The binder covers a mostly helical, strongly polar face of its target, an XRE family transcriptional regulator from Bacillota. The surface runs along a helix near the target's N terminus, across a short loop and onto neighbouring helices, and it is dotted with arginines, glutamates and asparagines. The binder, a 94-residue minibinder, meets it with its second and third helices.

Target sequence: MEIKDILSRIGFVRNQANLSARELSGRMGMSPQYMAQVESGRIVLTVEKLLEILEICNFPIDRFFSPDINDYNVDKELEKLINALSTEKKKHIIEFIKN

Starting binder: SEEEFEELFRELVREFKEFAERELKNEEEKKYFFEQIEQFEENFENVKEFGLDLRKFMENFLEDMRDAFKALQGDNEEINKLYEEMKKLLEEVQ

Co-folded model of the target and the binder:
């Protein structure tokens, strides 16, 4: 995983949180151009700032480094639907998937 | 309406792509700019599917593309002009 992949993932995380680069920069107490410059590779991103970005966007750090980050939205929706099911329906779904 | 937002989004995507082809000569900068557009295209389907705030999405799109260009090229009169024209179009959507 290269730095440009990390910067692209930051763009994904921010966009799915429906925040503009300027809006996120403001929430971090940084200049309005901060996030655009970070995401374009013009300035260096620290680990401290990455953690702050993930916290503001409410995005799990383990998913950020997961090879399947693009499945995040589908996985959340699936989890939400599964959590609303009765135990009996959960068991039927498990049998369906295994067979 | 959702249909009006979708039609406008597709037009704006085309305009930004044409702008990048004209104004960015560095192939890596052009690739980066197109990748930002692609991220918005993918996210547009999520926003539409889940009934999220399309107007805010479009405002973020315009602002981010302007700021992405400026991060690559610095302050630029042509991108500011394009941004203001697109913003006017967005304000007219119901």
């Amino acid at each position: 995983m290269e730095i440009k992949d990390i910067l692209s993932r930051i763009g994904f995380v921010r966009n799915q949180a429906n925040l503009s680069a300027r809006e996120l920069s403001g929430r971090m107490g940084m200049s309005p151009q901060y996030m655009a410059q970070v995401e374009s590779g013009r300035i260096v991103l620290t680990v401290e700032k990455l953690l702050e970005i993930l916290e503001i966007c409410n995005f799990p750090i383990d998913r950020f480094f997961s090879p399947d980050i693009n499945d995040y939205n589908v996985d959340k929706e699936l989890e939400k639907l599964i959590n609303a099911l009765s135990t009996e329906k959960k068991k039927h779904i498990i049998e369906f998937i295994k067979n | 309406s959702e249909e009006e937002f979708e039609e406008l989004f597709r037009e704006l995507v085309r305009e930004f792509k044409e702008f990048a082809e004209r104004e960015l000569k560095n192939e890596e900068e052009k690739k980066y700019f197109f990748e930002q557009i692609e991220q918005f295209e993918e996210n547009f389907e999520n926003v539409k599917e889940f009934g999220l705030d399309l107007r805010k999405f479009m405002e973020n799109f315009l602002e981010d593309m302007r700021d992405a260009f400026k991060a690559l090229q610095g302050d630029n009169e042509e991108i500011n002009k394009l941004y203001e024209e697109m913003k006017k179009l967005l304000e007219e959507v119901q």

Every structure here is a prediction, and every outcome comes from scoring a modelled interface, with nothing measured. Each design alters the running best, which is initially the starting binder. Target residues are labelled as such, and all others belong to the binder.

## Design 1: K56->I and L72->Q

Both changes are in helix 3. K56 forms a salt bridge with target E23 and a hydrogen bond to the backbone of target N18, while the backbone of L72 bonds to target R42. The design is inferior by the score and is dropped.

Q72 keeps the backbone bond, but I56 only grazes target N18, and E29, N60 and E63 also lose polar contacts. The missing bridge to target E23 is a plausible cause, though the two changes cannot be separated.

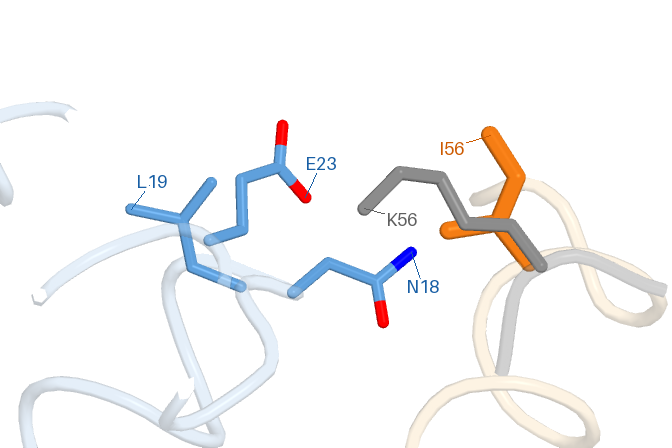
K56->I beside target N18, L19 and E23, with the old side chain in gray, the new one in orange and target residues in blue. Throughout, dashed lines are the polar contacts of just the one model drawn; the discussion ignores those that don't recur across predictions.

## Design 2: N43->F

N43, in helix 2, hydrogen-bonds to the backbone of target N15. With phenylalanine here, the design is superior by the score and becomes the running best.

F43 lies against target N15 and Q16. Elsewhere, Y32 gains a bond to the backbone of target E39, and K56 loses its bond to target N18. Polar side chains still offer surface for packing, and a broad ring probably uses it better than asparagine does.

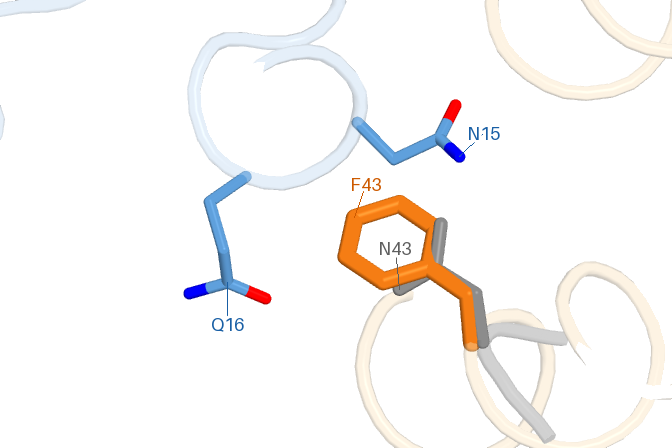
N43->F with target N15 and Q16.

## Design 3: K56->E

K56 now rests against target N18 and still pairs with target E23. Reversing its charge gives a design that is far inferior by the score, so lysine stays.

E56 touches target N18 and even hydrogen-bonds to it, but the salt bridge is gone. The likely problem is an acid placed near another acid, which a new hydrogen bond does not offset.

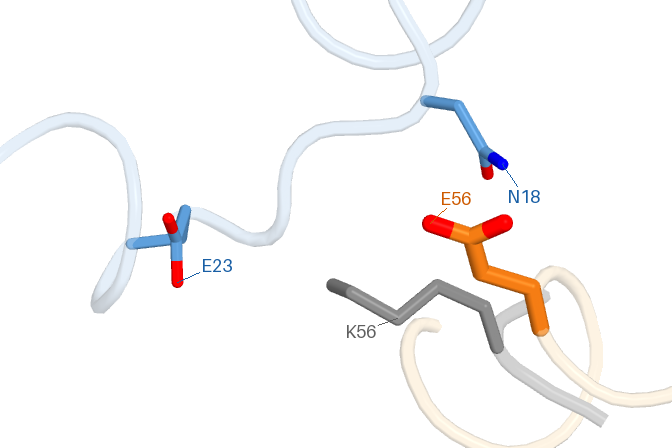
K56->E with target N18 and E23.

## Design 4: D64->W

In helix 3, D64 makes a salt bridge with target R14, sits against target S20 and hydrogen-bonds to the backbone of target A21. By the score, the tryptophan version is far inferior, and it is discarded.

The prediction no longer settles on a reliable pose, so new contacts cannot be read. A small carboxylate can engage an arginine and a backbone amide together, whereas tryptophan is uncharged and probably too large for this spot.

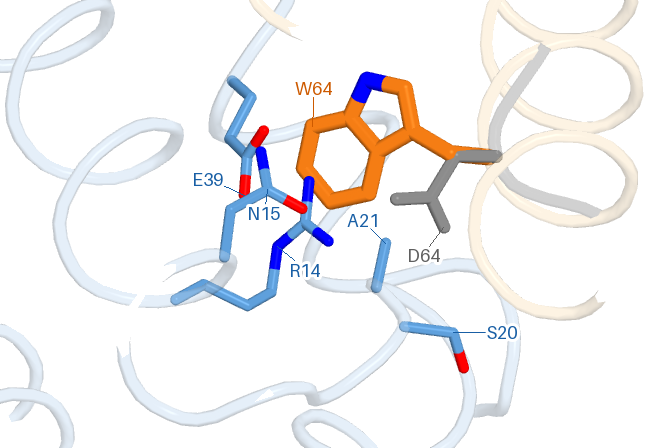
D64->W laid onto the earlier design's pose, with target R14, N15, S20, A21 and E39.

## Design 5: M58->I and R66->K

Also in helix 3, M58 has no consistent contact with the target, and R66 sits near the similarly charged target R22. The pair proves far inferior by the score, and neither change is kept.

I58 remains out of contact, K66 remains near target R22, and Q39 loses its bond to the backbone of target S8. These small shifts do not explain so large a drop. Isoleucine might disturb the binder's own packing, but it is not tested alone.

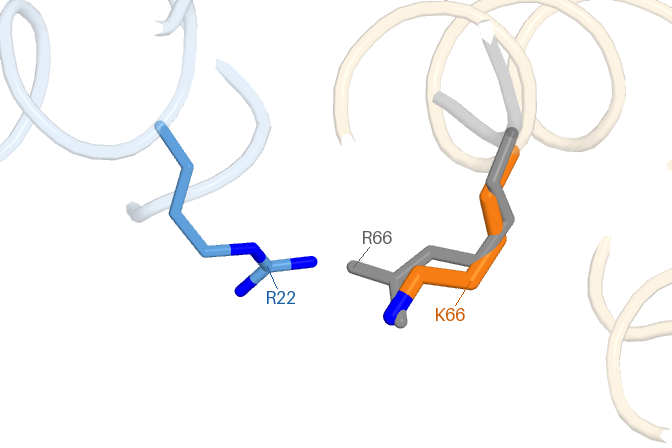
R66->K beside target R22.

## Design 6: D67->Q

D67, in helix 3, forms a salt bridge with target R22. A neutral glutamine leaves the design far inferior by the score, so aspartate remains.

Q67 merely brushes target R22, P32, Q33 and A36, and both Y32 and E63 lose hydrogen bonds. Polarity alone seems insufficient here, which suggests that the target arginine needs a negative partner at this position.

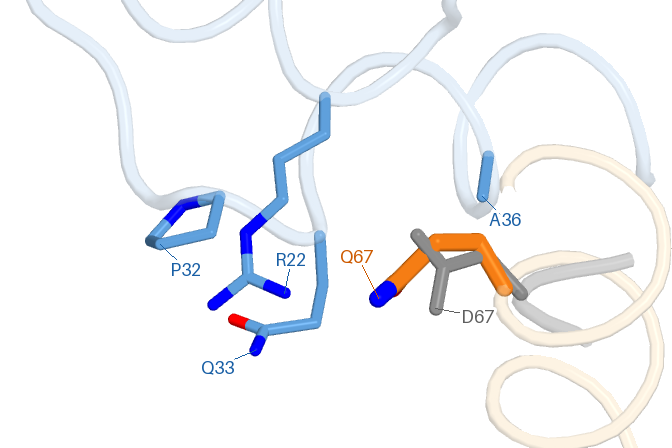
D67->Q with target R22, P32, Q33 and A36.

## Design 7: E63->T

One helical turn away, E63 hydrogen-bonds to target S20 and meets target R22 through both packing and a salt bridge. The threonine design is about level by the score and is not adopted.

T63 has only a glancing contact with target S20, while K56 regains its bond to the backbone of target N18. Salt bridges can differ greatly in value: this one may be dispensable because D67 already pairs with the same arginine.

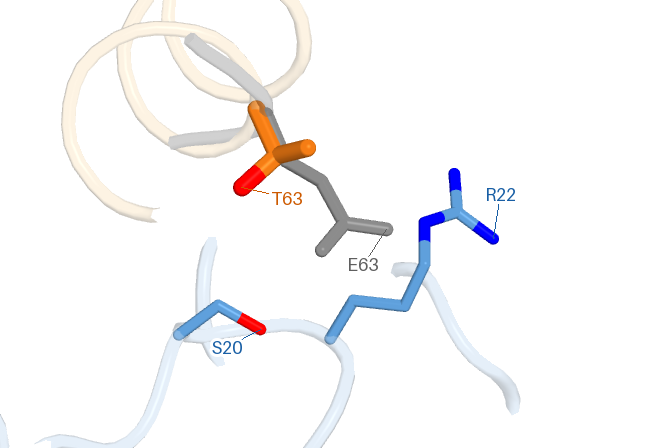
E63->T with target S20 and R22.

## Design 8: R66->L

R66 holds a positive charge close to target R22, and leucine removes that charge. The result is inferior by the score, and arginine is retained.

L66 hardly reaches target R22. K56 gains a bond to the target backbone and Y32 loses one, an exchange that leaves the decline unexplained. Removing an apparent repulsion does not guarantee a better design.

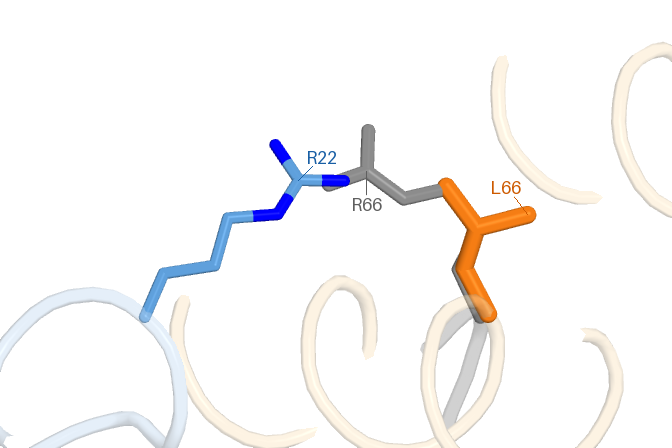
R66->L beside target R22.

## Design 9: Q39->Y and K56->Y

Q39, in helix 2, hydrogen-bonds to the side chain and backbone of target S8, while K56 contacts target N18 and E23. With tyrosine at both positions, the design is far inferior by the score and is set aside.

The binder cannot be placed with confidence. Losing the lysine's charge fits the earlier results at position 56, but a bulky ring at position 39 may also contribute.

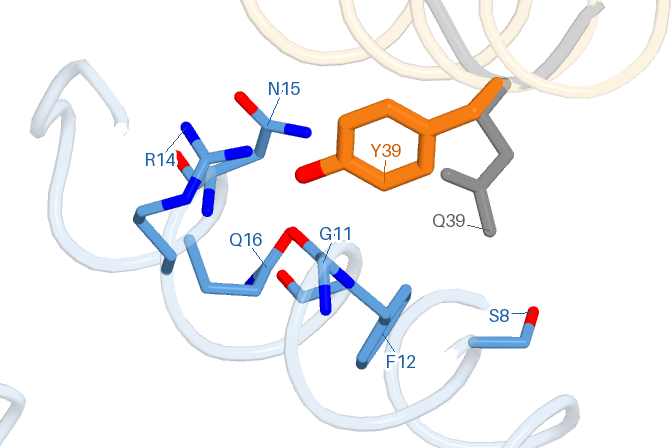
Q39->Y laid onto the earlier design's pose, with target S8, G11, F12, R14, N15 and Q16.

## Design 10: N60->L and E63->Q

N60, in helix 3, bonds to the side chain and backbone of target N18 and lies against target S20. E63 engages target S20 and R22. This combination is far inferior by the score, leaving the running best as it is.

No dependable pose emerges. Since position 63 tolerates threonine, suspicion falls on L60, whose side chain cannot hydrogen-bond to the target loop, although neither change is isolated.

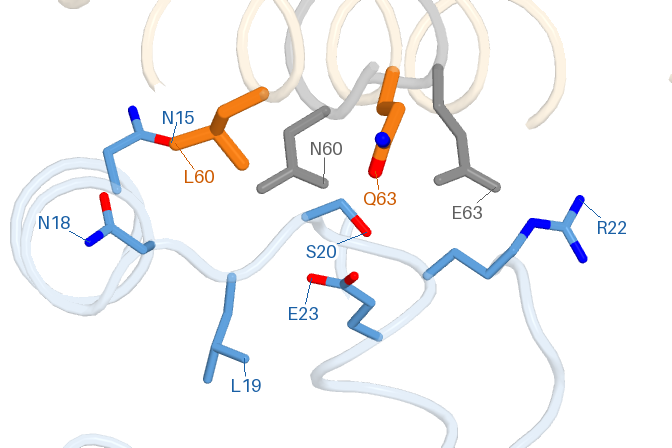
N60->L and E63->Q with target N15, N18, L19, S20, R22 and E23.

## Design 11: Q36->K and N46->E

In helix 2, Q36 makes no lasting target contact, and N46 only skims target Q16 and N73. Together the changes are superior by the score, and both join F43 in the running best.

K36 forms a salt bridge with target E39, despite lying near the positive target R14. E46 hydrogen-bonds to target Q16 and N73, while N60 loses a bond to target N18. The gain probably reflects two underused positions finding polar partners, though their shares are unknown.

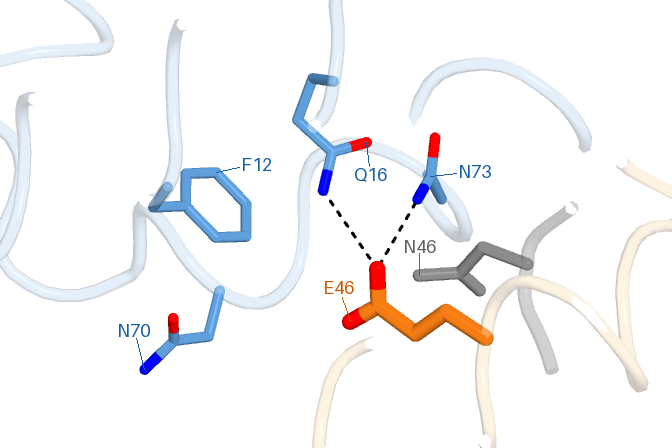
N46->E with target F12, Q16, N70 and N73.

## Design 12: A20->G and F50->Q

A20, in helix 1, has no regular target contact, whereas F50, in helix 2, lies across target N73, V74 and E77. The score is essentially unchanged, and neither change is carried forward.

Q50 only grazes target N73. Q39, K56 and N60 gain hydrogen bonds, while Y32 loses one and E35 loses its salt bridge with target K4. The gains may balance the losses, or the ring may contribute little.

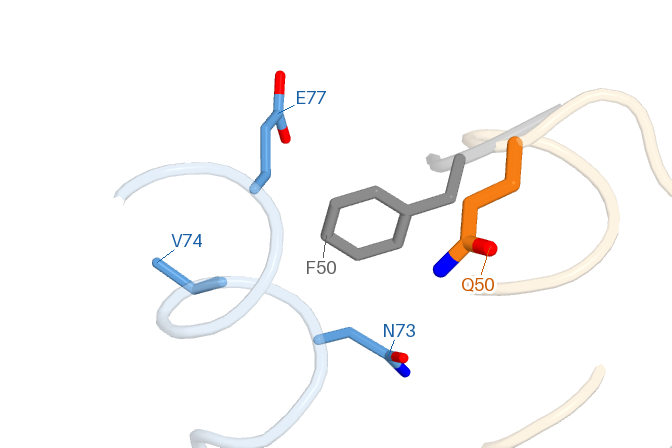
F50->Q with target N73, V74 and E77.

## Design 13: K36->W

K36 pairs with target E39 and sits near target R14. Tryptophan in its place is inferior by the score, so lysine stays.

W36 packs against target A36 and E39, and several contacts elsewhere come and go. The added packing apparently fails to replace the salt bridge, suggesting that a complementary charge suits this site better than bulk.

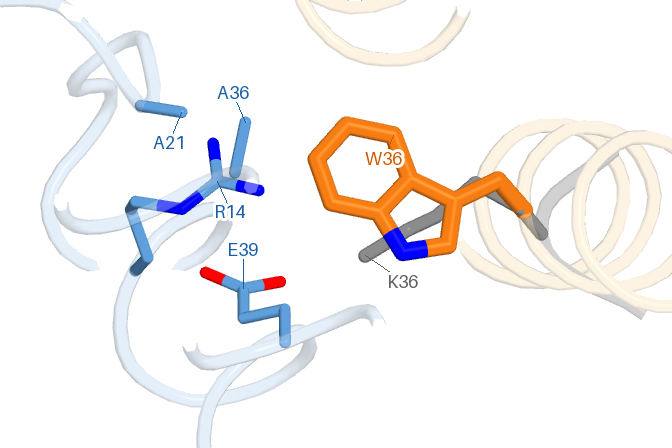
K36->W with target R14, A21, A36 and E39.

## Design 14: A71->V

A71, in helix 3, nestles against target A36 and Q37, and its backbone bonds to target R42. Valine roughly ties by the score, and alanine is kept.

V71 preserves those contacts and adds packing against target R42. However, E29 loses its salt bridge to that arginine and Y32 loses its hold on target E39. The larger side chain seems to fit, with gains and losses cancelling.

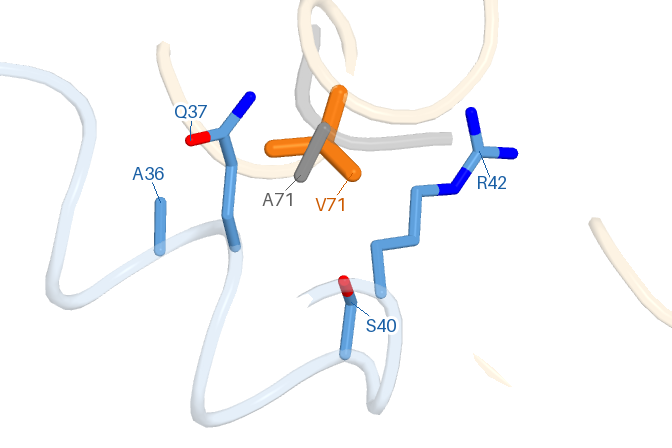
A71->V with target A36, Q37, S40 and R42.

## Design 15: V13->A and F61->I

Neither V13 in helix 1 nor F61 in helix 3 touches the target consistently. Shrinking both gives a design that is comparable by the score, and the running best stands.

The new residues also stay out of contact. K56 and N60 gain bonds to target N18, while a few other contacts lapse. The modelled interface appears to tolerate these changes, which says little about the binder's own stability.

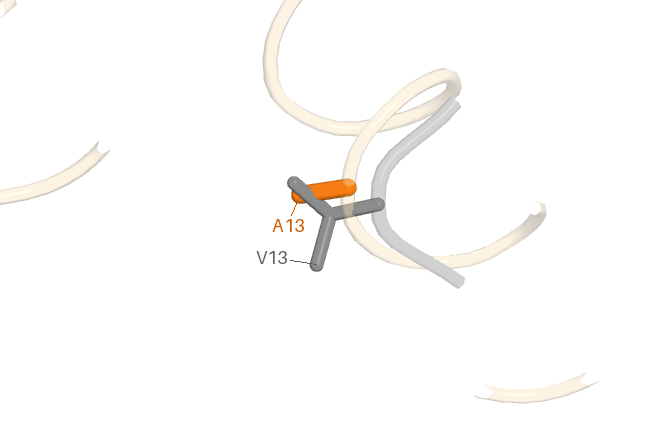
V13->A, with no target residue close enough to be drawn.

## Design 16: E29->R and A68->L

E29, in helix 2, forms a salt bridge with target R42, and A68, in helix 3, lightly touches target A36. By the score this design is inferior, and both changes are dropped.

R29 puts a positive charge beside target R42, L68 just reaches target S40, and Y32 loses contacts with target E39 and S40. Turning attraction into repulsion is the likeliest cause, but the leucine may share responsibility.

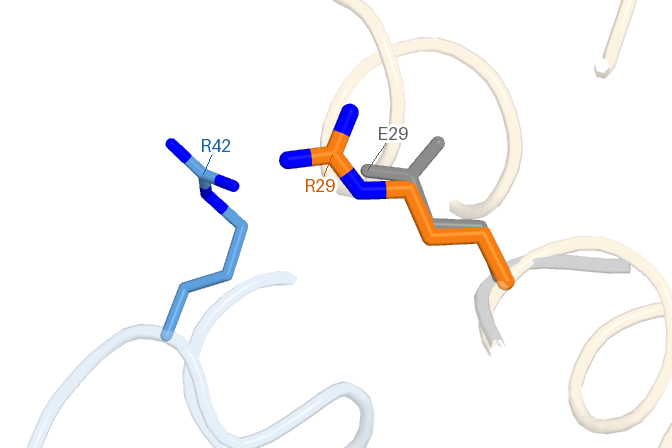
E29->R beside target R42.

## Design 17: F50->H and N60->Y

F50 covers target N73, V74 and E77, and in the running best N60 rests against target S20. The design comes out far inferior by the score and is not kept.

Its pose is too uncertain to assign contacts. Position 50 has accepted glutamine, while both designs that replace N60 lack a reliable pose, so crowding of the target loop by tyrosine is a reasonable but unproven explanation.

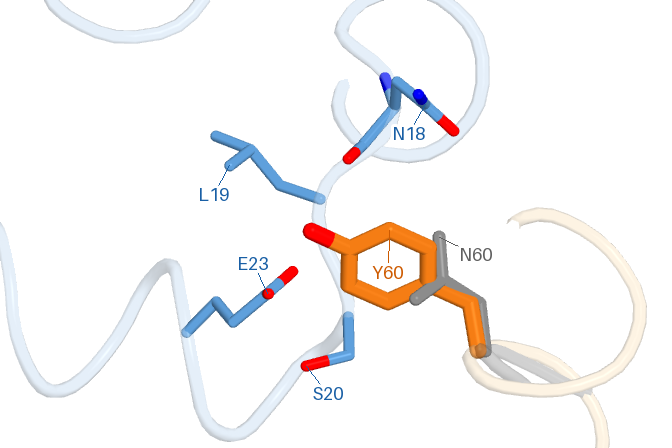
N60->Y laid onto the earlier design's pose, with target N18, L19, S20 and E23.

## The overall best

Design 11 is the overall best, carrying Q36->K, N43->F and N46->E, all in helix 2. It is far superior to the starting binder by the score, and its interface is predicted with confidence.

Final binder: SEEEFEELFRELVREFKEFAERELKNEEEKKYFFEKIEQFEEFFEEVKEFGLDLRKFMENFLEDMRDAFKALQGDNEEINKLYEEMKKLLEEVQ

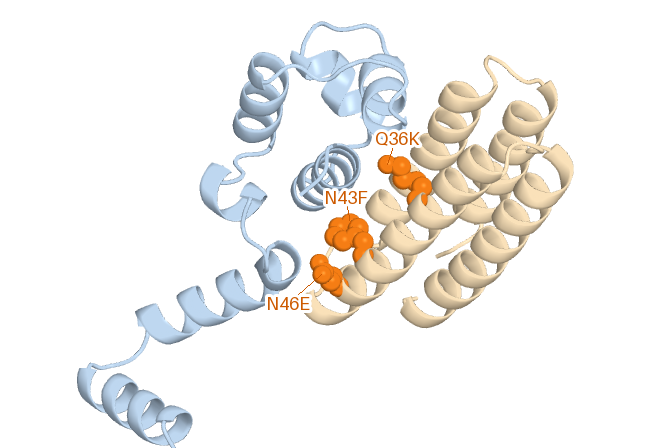
The whole final complex, with the target in pale blue, the binder in pale orange and the side chains that differ from the start as orange spheres.

## What this target wants

Along helix 3, the predictions favor matched charges: lysine at 56 for target E23, aspartate at 64 for target R14 and the nearby backbone, and aspartate at 67 for target R22. A single change at each is very costly. A small polar residue at 60, facing the target loop, also seems preferred, though that evidence comes from paired changes.

Along helix 2, they favor an aromatic ring at 43 over target N15 and Q16, and lysine at 36 beside target E39. Glutamates at 46, for target Q16 and N73, and at 29, for target R42, are supported only by paired changes. Positions 50, 63 and 71 allow some variation without a clear gain.

The predictions argue against removing or reversing the key charges, putting bulky residues at 60 or 64, and trading the salt bridge at 36 for aromatic packing. They also favor leaving R66 in place, even though it sits beside a like charge.